Designing a minibinder for a C2 domain-containing protein

A tyrosine one place from the end of the chain marks the binding site on this target, a C2 domain-containing protein from the core genistoid legumes. The site spans several strands and a stretch near the N-terminus. Every structure and binding outcome described here is a computational prediction, and none comes from an experiment.

Target sequence: MENDSNRIVSRIQDGVISRRNVYLGLHLEIFYAEDIDNPSNYPDVFNREYRLVVWVNPNEEFSTIPVEGLLNPVWNASGVILLKKFPGYHTFLNVEVLRVNSMNDPGTSSGVIIVGKVKIPLPKILYGETIGRFELVREMGEGFKFEGHIHLSMKLRKYIYV

Starting minibinder, 77 residues: NDESLIRFLFLLLQKFFPNFQYRGKVTDDEEELSKRTRVFIVDDEEDSETWIVFVVDPDGNVSSRKVPKGTKIRVKR

Co-folded model of the target and the binder:
Amino acid sequence: MENDSNRIVSRIQDGVISRRNVYLGLHLEIFYAEDIDNPSNYPDVFNREYRLVVWVNPNEEFSTIPVEGLLNPVWNASGVILLKKFPGYHTFLNVEVLRVNSMNDPGTSSGVIIVGKVKIPLPKILYGETIGRFELVREMGEGFKFEGHIHLSMKLRKYIYV
Amino acid sequence: NDESLIRFLFLLLQKFFPNFQYRGKVTDDEEELSKRTRVFIVDDEEDSETWIVFVVDPDGNVSSRKVPKGTKIRVKR
């Protein structure tokens, strides 16, 4: 392992030409959901596996692995989304909490149901951090209701590719 | 080719974060680029004088370590 690290000694000194190798990334920490999919309201749910799906650009979706959990599933997942440009006023992290592998549950033919979603504004300062508890909404036939919270953090960081 | 490199960087970073995965398709160009030793450098959020260096070798082995900011890093093939 030590030998592999030595094989990658940087060419940063040539970086004048490679200054275009600096990328902006959104570092995410996805902790846990809180009080979602309450059995009092959804007693017929047999398989309570959940994943988060997130994106900034609609064609570039990312997800956690699924985890099993009642009310408060825990992921403790870290990840990075590379951004193509600096975030503006209308740049959001889109978050969907999905219940998966639910083929035996009423109301789904795909085994997947969105149990909550939220849009969170990105930090607008390099190294800026947004951390907190964000209320989820759940689509109902003709409306929305609040459905617990998602706990996460995000931070804008520079990534230098060598 | 810049878009292929950016998508490839998604794949590299995901190797350090196995519980968080890109849901899109990997292209042939991105697969070809994956056969190279790759290095990322980021600022250490705990210490402004330190870099965190992430490395993926051609065999797919991943590592990271902290080094002083400004450390010379060379990529050999």

All substitutions are in the binder. Each design is made from, and compared with, the best so far, called the parent.

1. What do Tyr22→Ile and Ile73→Leu do? Prediction: the design ranks worse. In the parent, Tyr22 on the first strand rests against target Glu60 and Phe62, while loop residue Ile73 meets target Val9 and Ser10. The variant cannot be placed reliably, and either substitution could be responsible.

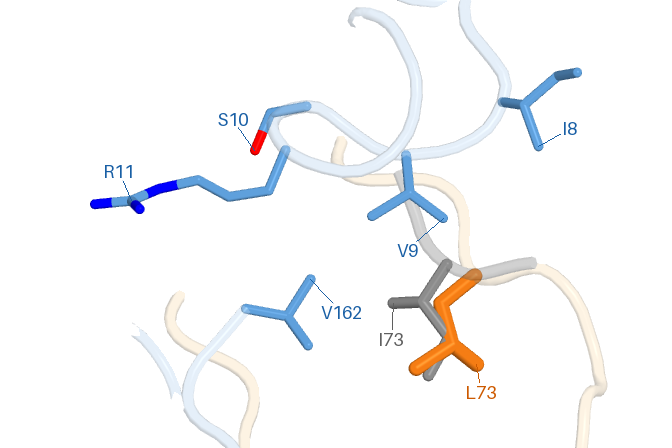
Ile73→Leu near target Val9, Ser10 and Arg11, with the old side chain gray, the new one orange and target residues blue. Each close-up shows one of several predicted models, with close polar atoms joined by dashes; some don't hold up in repeat predictions, and the text doesn't count them.

2. How do Phe17→Val and Ile41→Asp fare? Prediction: they give a poorer predicted binder. The parent's Phe17 covers target Ser78, Gly79 and Val80, and its Ile41 lies against target Val162. No dependable complex emerges, perhaps because valine covers less surface or because aspartate brings charge to a nonpolar contact.

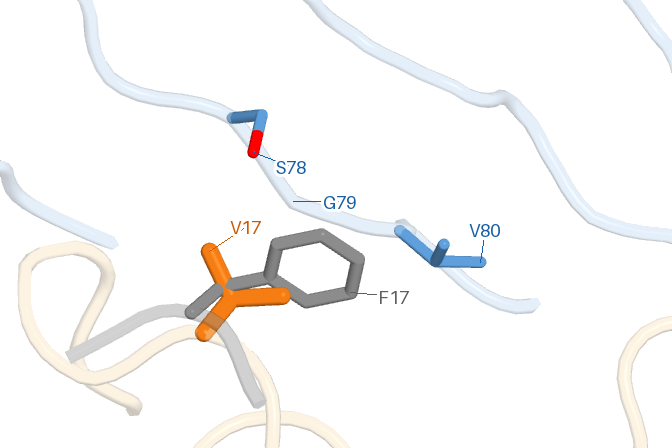
Phe17→Val beside target Ser78, Gly79 and Val80.

3. What about Phe20→Gln with Ile73→His? Prediction: this design underperforms in silico. Binder Phe20, on the first strand, nestles among target Leu28, Ile30, Val54, Phe62 and Ile81. A polar amide probably suits that hydrophobic pocket badly, though the new arrangement is uncertain and His73 may contribute.

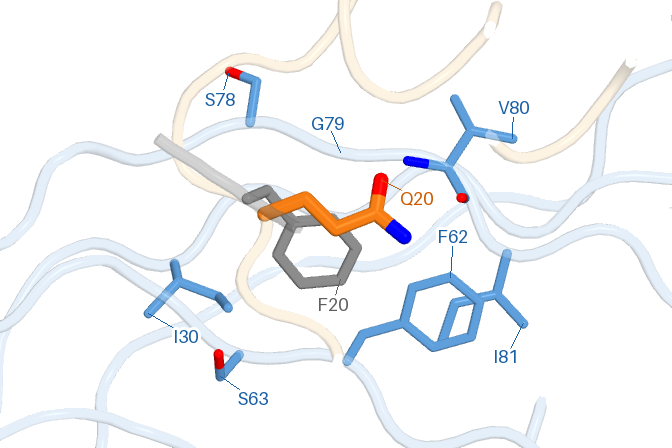
Phe20→Gln, overlaid on the parent's pose, with target Ile30, Phe62 and Ile81.

4. How does Phe20→Val plus Phe40→Trp compare? Prediction: it ranks worse. Valine is hydrophobic but may underfill the same pocket, while tryptophan adds bulk where binder Phe40 meets target Tyr161. With no trustworthy model of the complex, both explanations remain open.

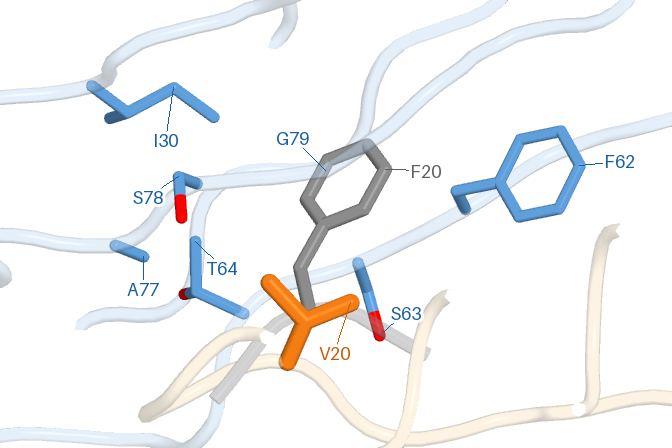
Phe20→Val with target Ile30, Phe62 and Gly79.

5. What follows from Tyr22→Val and Lys72→Leu? Prediction: the design is predicted to bind worse. It gives up the ring lying on target Glu60 and Phe62 and the loop lysine touching target Gln13, and its placement is unresolved. Together with design 1, this suggests that Tyr22 matters, although neither isolates it.

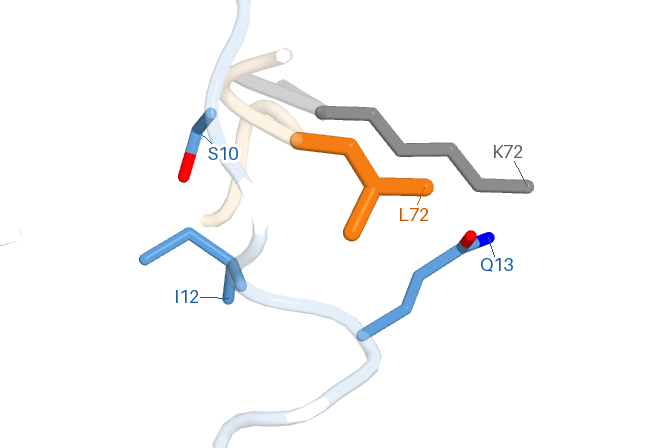
Lys72→Leu, overlaid on the parent's pose, with target Ser10, Ile12 and Gln13.

6. What does Arg23→Phe do alone? Prediction: it makes a poorer predicted binder. Binder Arg23, just past the first strand, forms a backbone hydrogen bond and a salt bridge with target Glu61. Phenylalanine cannot supply the charge, which may be why no convincing complex appears.

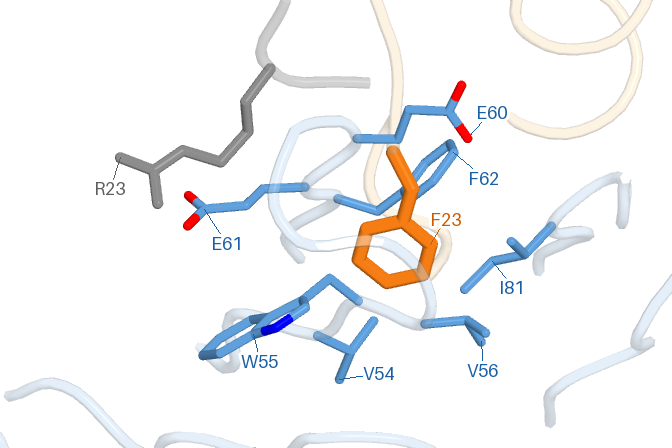
Arg23→Phe, overlaid on the parent's pose, with target Glu60, Glu61 and Phe62.

7. Where do Phe20→Tyr and Ile73→Val place the design? Prediction: it ranks worse. Tyrosine brings a hydroxyl to the hydrophobic pocket, and valine shortens the side chain beside target Val9. The binding geometry is unclear, so the cost of burying a hydroxyl is only one possible cause.

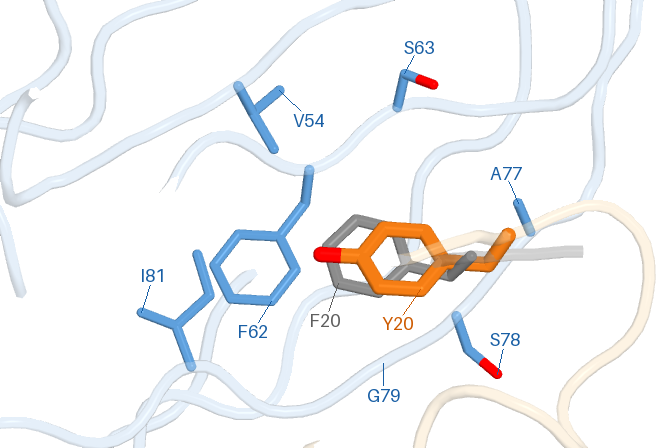
Phe20→Tyr with target Val54, Phe62 and Ile81.

8. What happens with Gln14→Met and Arg23→Tyr? Prediction: the pair underperforms in silico. Gln14, on the binder's first helix, only grazes target Phe62, whereas Arg23 pairs with target Glu61. The variant has no reliable orientation, and design 6 makes the missing arginine the likelier reason.

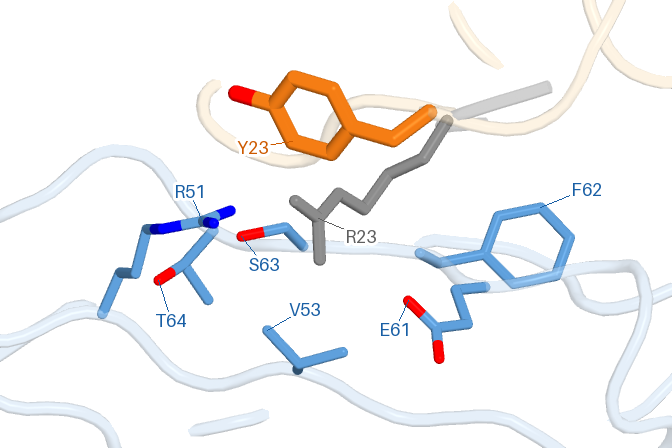
Arg23→Tyr with target Arg51, Glu61 and Ser63.

9. How do Phe40→Met and Val62→His fare? Prediction: the design ranks far better and becomes the parent. On the second strand, Met40 keeps the contact with target Tyr161 and adds target Tyr159, perhaps because a flexible chain fits these rings more easily. Binder position 62, on the fourth strand, has no lasting target contact before or after, but an indirect contribution remains possible. Some packing is lost elsewhere, including binder Asp43 against target Tyr127.

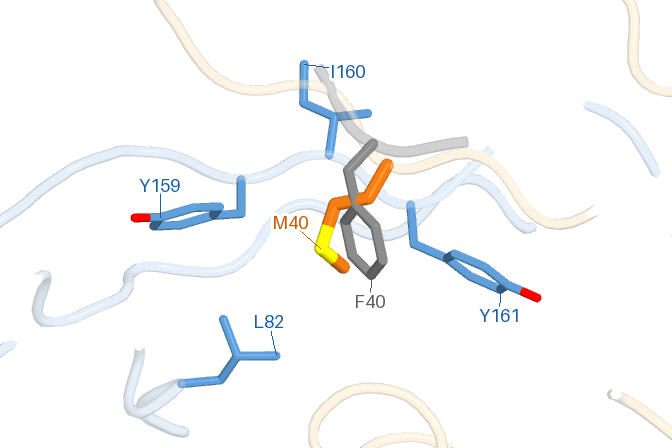
Phe40→Met with target Leu82, Tyr159 and Tyr161.

10. What is the effect of Pro18→Ser? Prediction: the design is predicted to bind far worse. Binder Pro18 merely brushes target Ile65, so direct contacts do not explain why the variant cannot be docked convincingly. Proline's rigidity may shape the loop that positions binder Phe17 and Phe20.

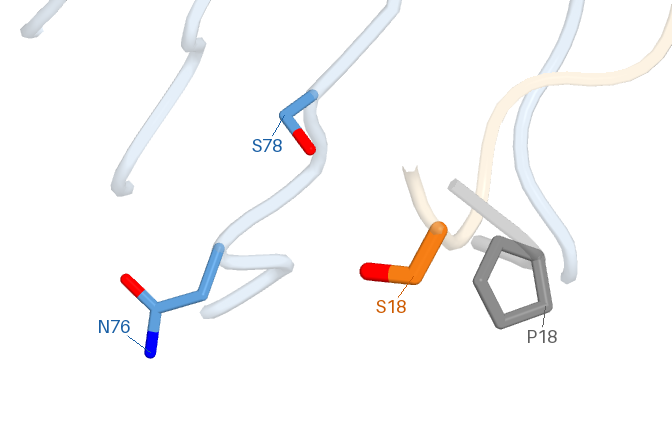
Pro18→Ser near target Asn76 and Ser78.

11. What does Ile41→Val do? Prediction: it ranks about the same, and the parent stays. Valine keeps the backbone hydrogen bond to target Ile160 but loses the packing against target Val162. Strand pairing seems to count for more here than the extra methyl group.

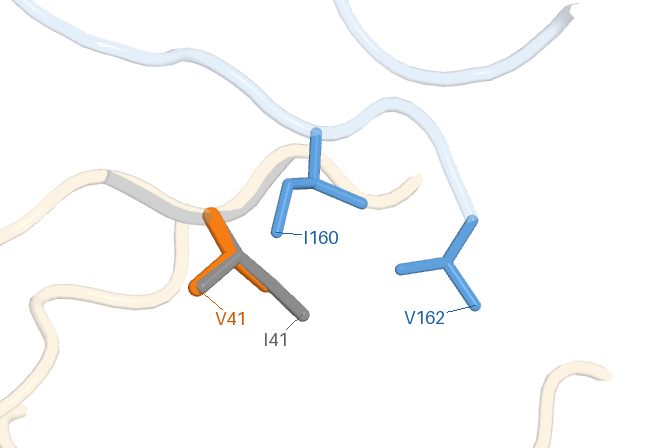
Ile41→Val with target Ile160 and Val162.

12. How does Arg38→Asn compare? Prediction: it gives a far better predicted binder, which becomes the parent. Arg38, on the binder's second strand, hardly engages target Tyr161, whereas asparagine both lies against that residue and hydrogen-bonds to it. The short, neutral amide plausibly puts a polar group at a more suitable distance.

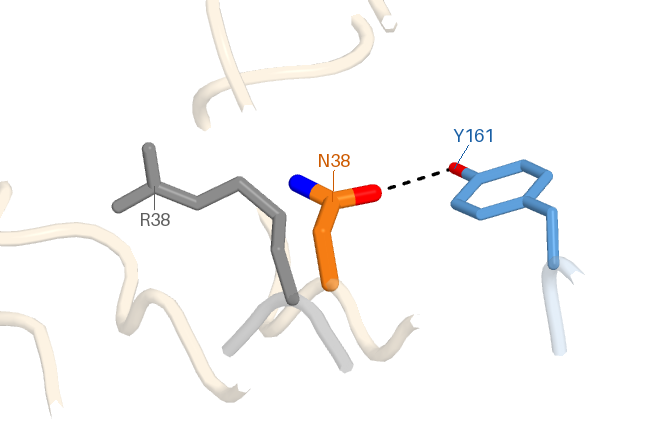
Arg38→Asn beside target Tyr161.

13. What about Glu30→Asp with Arg74→Thr? Prediction: the ranking is essentially unchanged, and neither is kept. Position 30, on the binder's second helix, makes no steady target contact. Thr74 loses arginine's backbone hydrogen bonds to target Ile8 and Val9, suggesting that these are dispensable. Binder Arg23 also loses its salt bridge to target Glu61, so charge alone may not explain design 6.

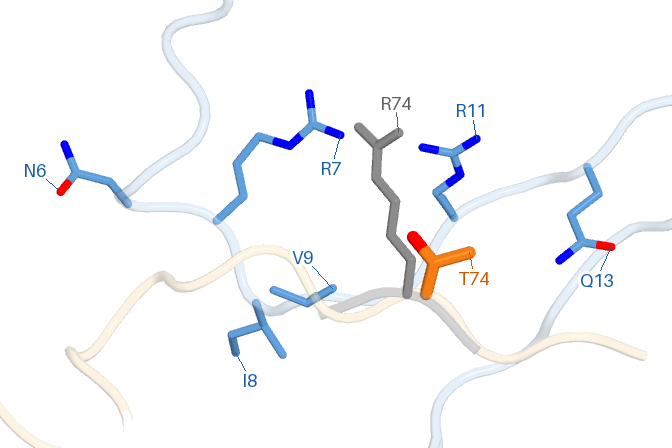
Arg74→Thr with target Ile8, Val9 and Arg11.

14. What follows from Leu9→Val and Arg74→Glu? Prediction: the design ranks far worse. Binder Val9 still touches target Tyr23, Leu82 and Tyr161, but contacts shift along its helix, with binder Phe10 leaving target Glu60 and Ile81 for Val80. Glu74 loses the backbone bonds to target Ile8 and Val9. Since design 13 tolerates that loss, the shorter helix side chain is the stronger suspect.

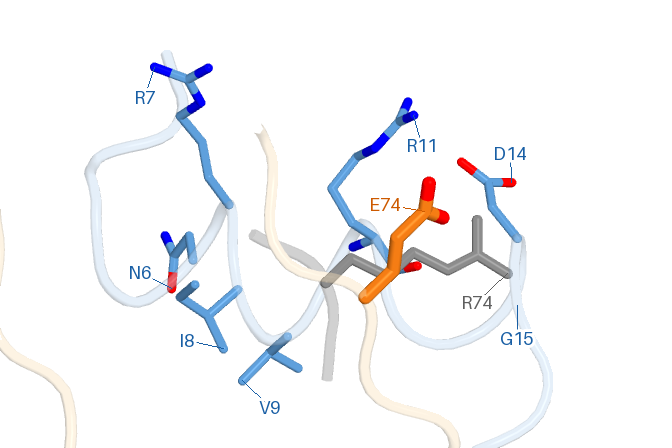
Arg74→Glu with target Ile8, Val9 and Arg11.

15. Where do Arg36→Ile and Arg74→Pro place the design? Prediction: it ranks roughly level with the parent, which stays. Loop residue Ile36 gives up hydrogen bonds to target Tyr161 and Val162, and Pro74 makes no persistent target contact. Neither arginine appears essential.

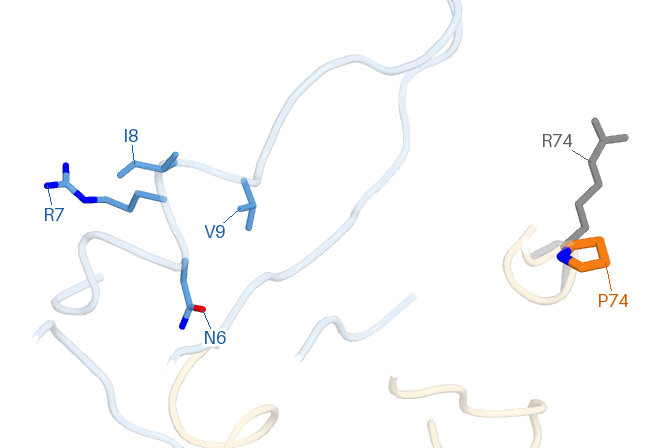
Arg74→Pro with target Arg7, Ile8 and Val9.

16. What happens with Ile41→Val and Val75→Ile? Prediction: the design performs about equally in silico and is not carried forward. Val41 again loses contact with target Val162, while Ile75 gains it and drops a backbone bond to target Val9. Compensation is possible, though Val41 is also tolerated alone.

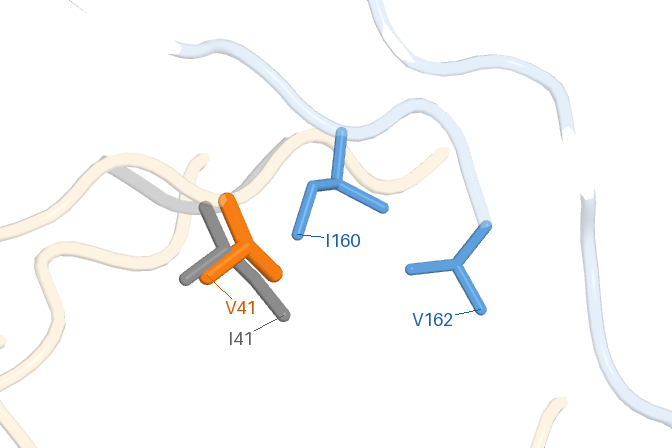
Ile41→Val beside target Ile160 and Val162.

17. How do Glu45→Asp and Arg74→Glu fare? Prediction: the design outperforms the parent in silico and replaces it. Glu74 trades backbone bonds with target Ile8 and Val9 for packing against target Arg11, whose positive charge may suit it. Loop residue Asp45 gives up salt bridges to target Lys155 and Arg157, but binder Asp43 gains a backbone hydrogen bond to target Lys158. Longer strand pairing may help, although neither substitution can take the credit alone.

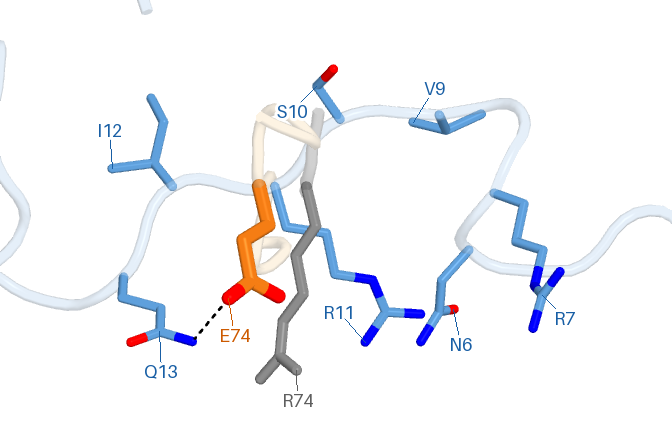
Arg74→Glu with target Ser10, Arg11 and Ile12.

18. What do Asp45→Val and Glu74→Phe do? Prediction: they yield a poorer predicted binder. Val45 now touches target Arg157, and Phe74 moves from target Arg11 to Gln13, Gly15 and Val16. Binder Asp43 loses its backbone bond and salt bridge to target Lys158. The new nonpolar contacts apparently cannot make up for these losses near basic target residues.

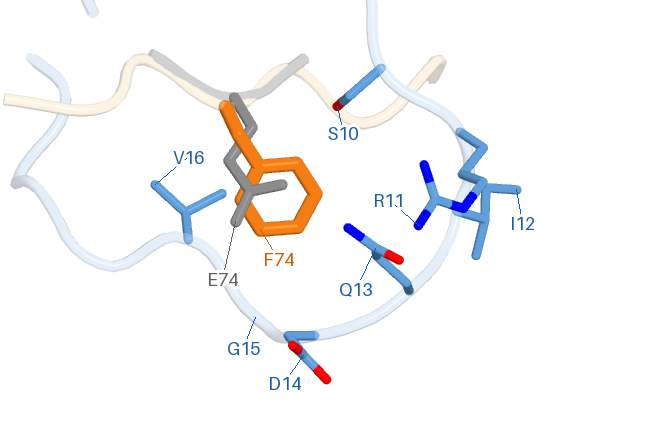
Glu74→Phe with target Gln13, Gly15 and Val16.

Design 17 is the best overall and ranks far better than the start, with a confidently modelled interface. It carries Arg38→Asn, Phe40→Met, Glu45→Asp, Val62→His and Arg74→Glu.

Final sequence: NDESLIRFLFLLLQKFFPNFQYRGKVTDDEEELSKRTNVMIVDDDEDSETWIVFVVDPDGNHSSRKVPKGTKIEVKR

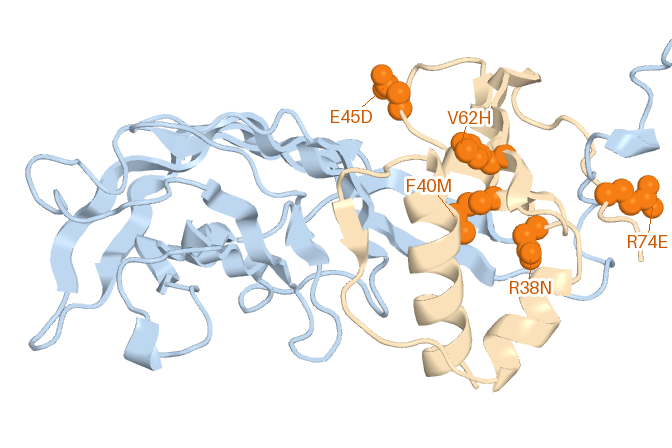
The whole final complex, with the target pale blue, the binder pale orange and side chains that differ from the start as orange spheres.

The predictions favor a binder with a hydrophobic center: Phe20 in the pocket around target Ile30 and Phe62, Phe17 and Tyr22 alongside, and Leu9, Phe10 and Leu13 against target Leu82. They favor keeping binder Pro18 and Arg23, since a lone substitution at either lowers the ranking. Along the target's last strand, they favor backbone pairing through binder positions 39, 41 and 43, with isoleucine or valine at 41. Target Tyr161 is best served by a short amide at binder position 38 and probably a flexible methionine at 40. Binder position 74 is permissive, but acidic residues there and at 45 rank best together.

Although the evidence comes mostly from paired substitutions, the predictions argue against smaller or more polar residues at binder position 20, shorter side chains at 9, 17 and 22, aromatics at 23, aspartate at 41, and hydrophobic residues at both 45 and 74.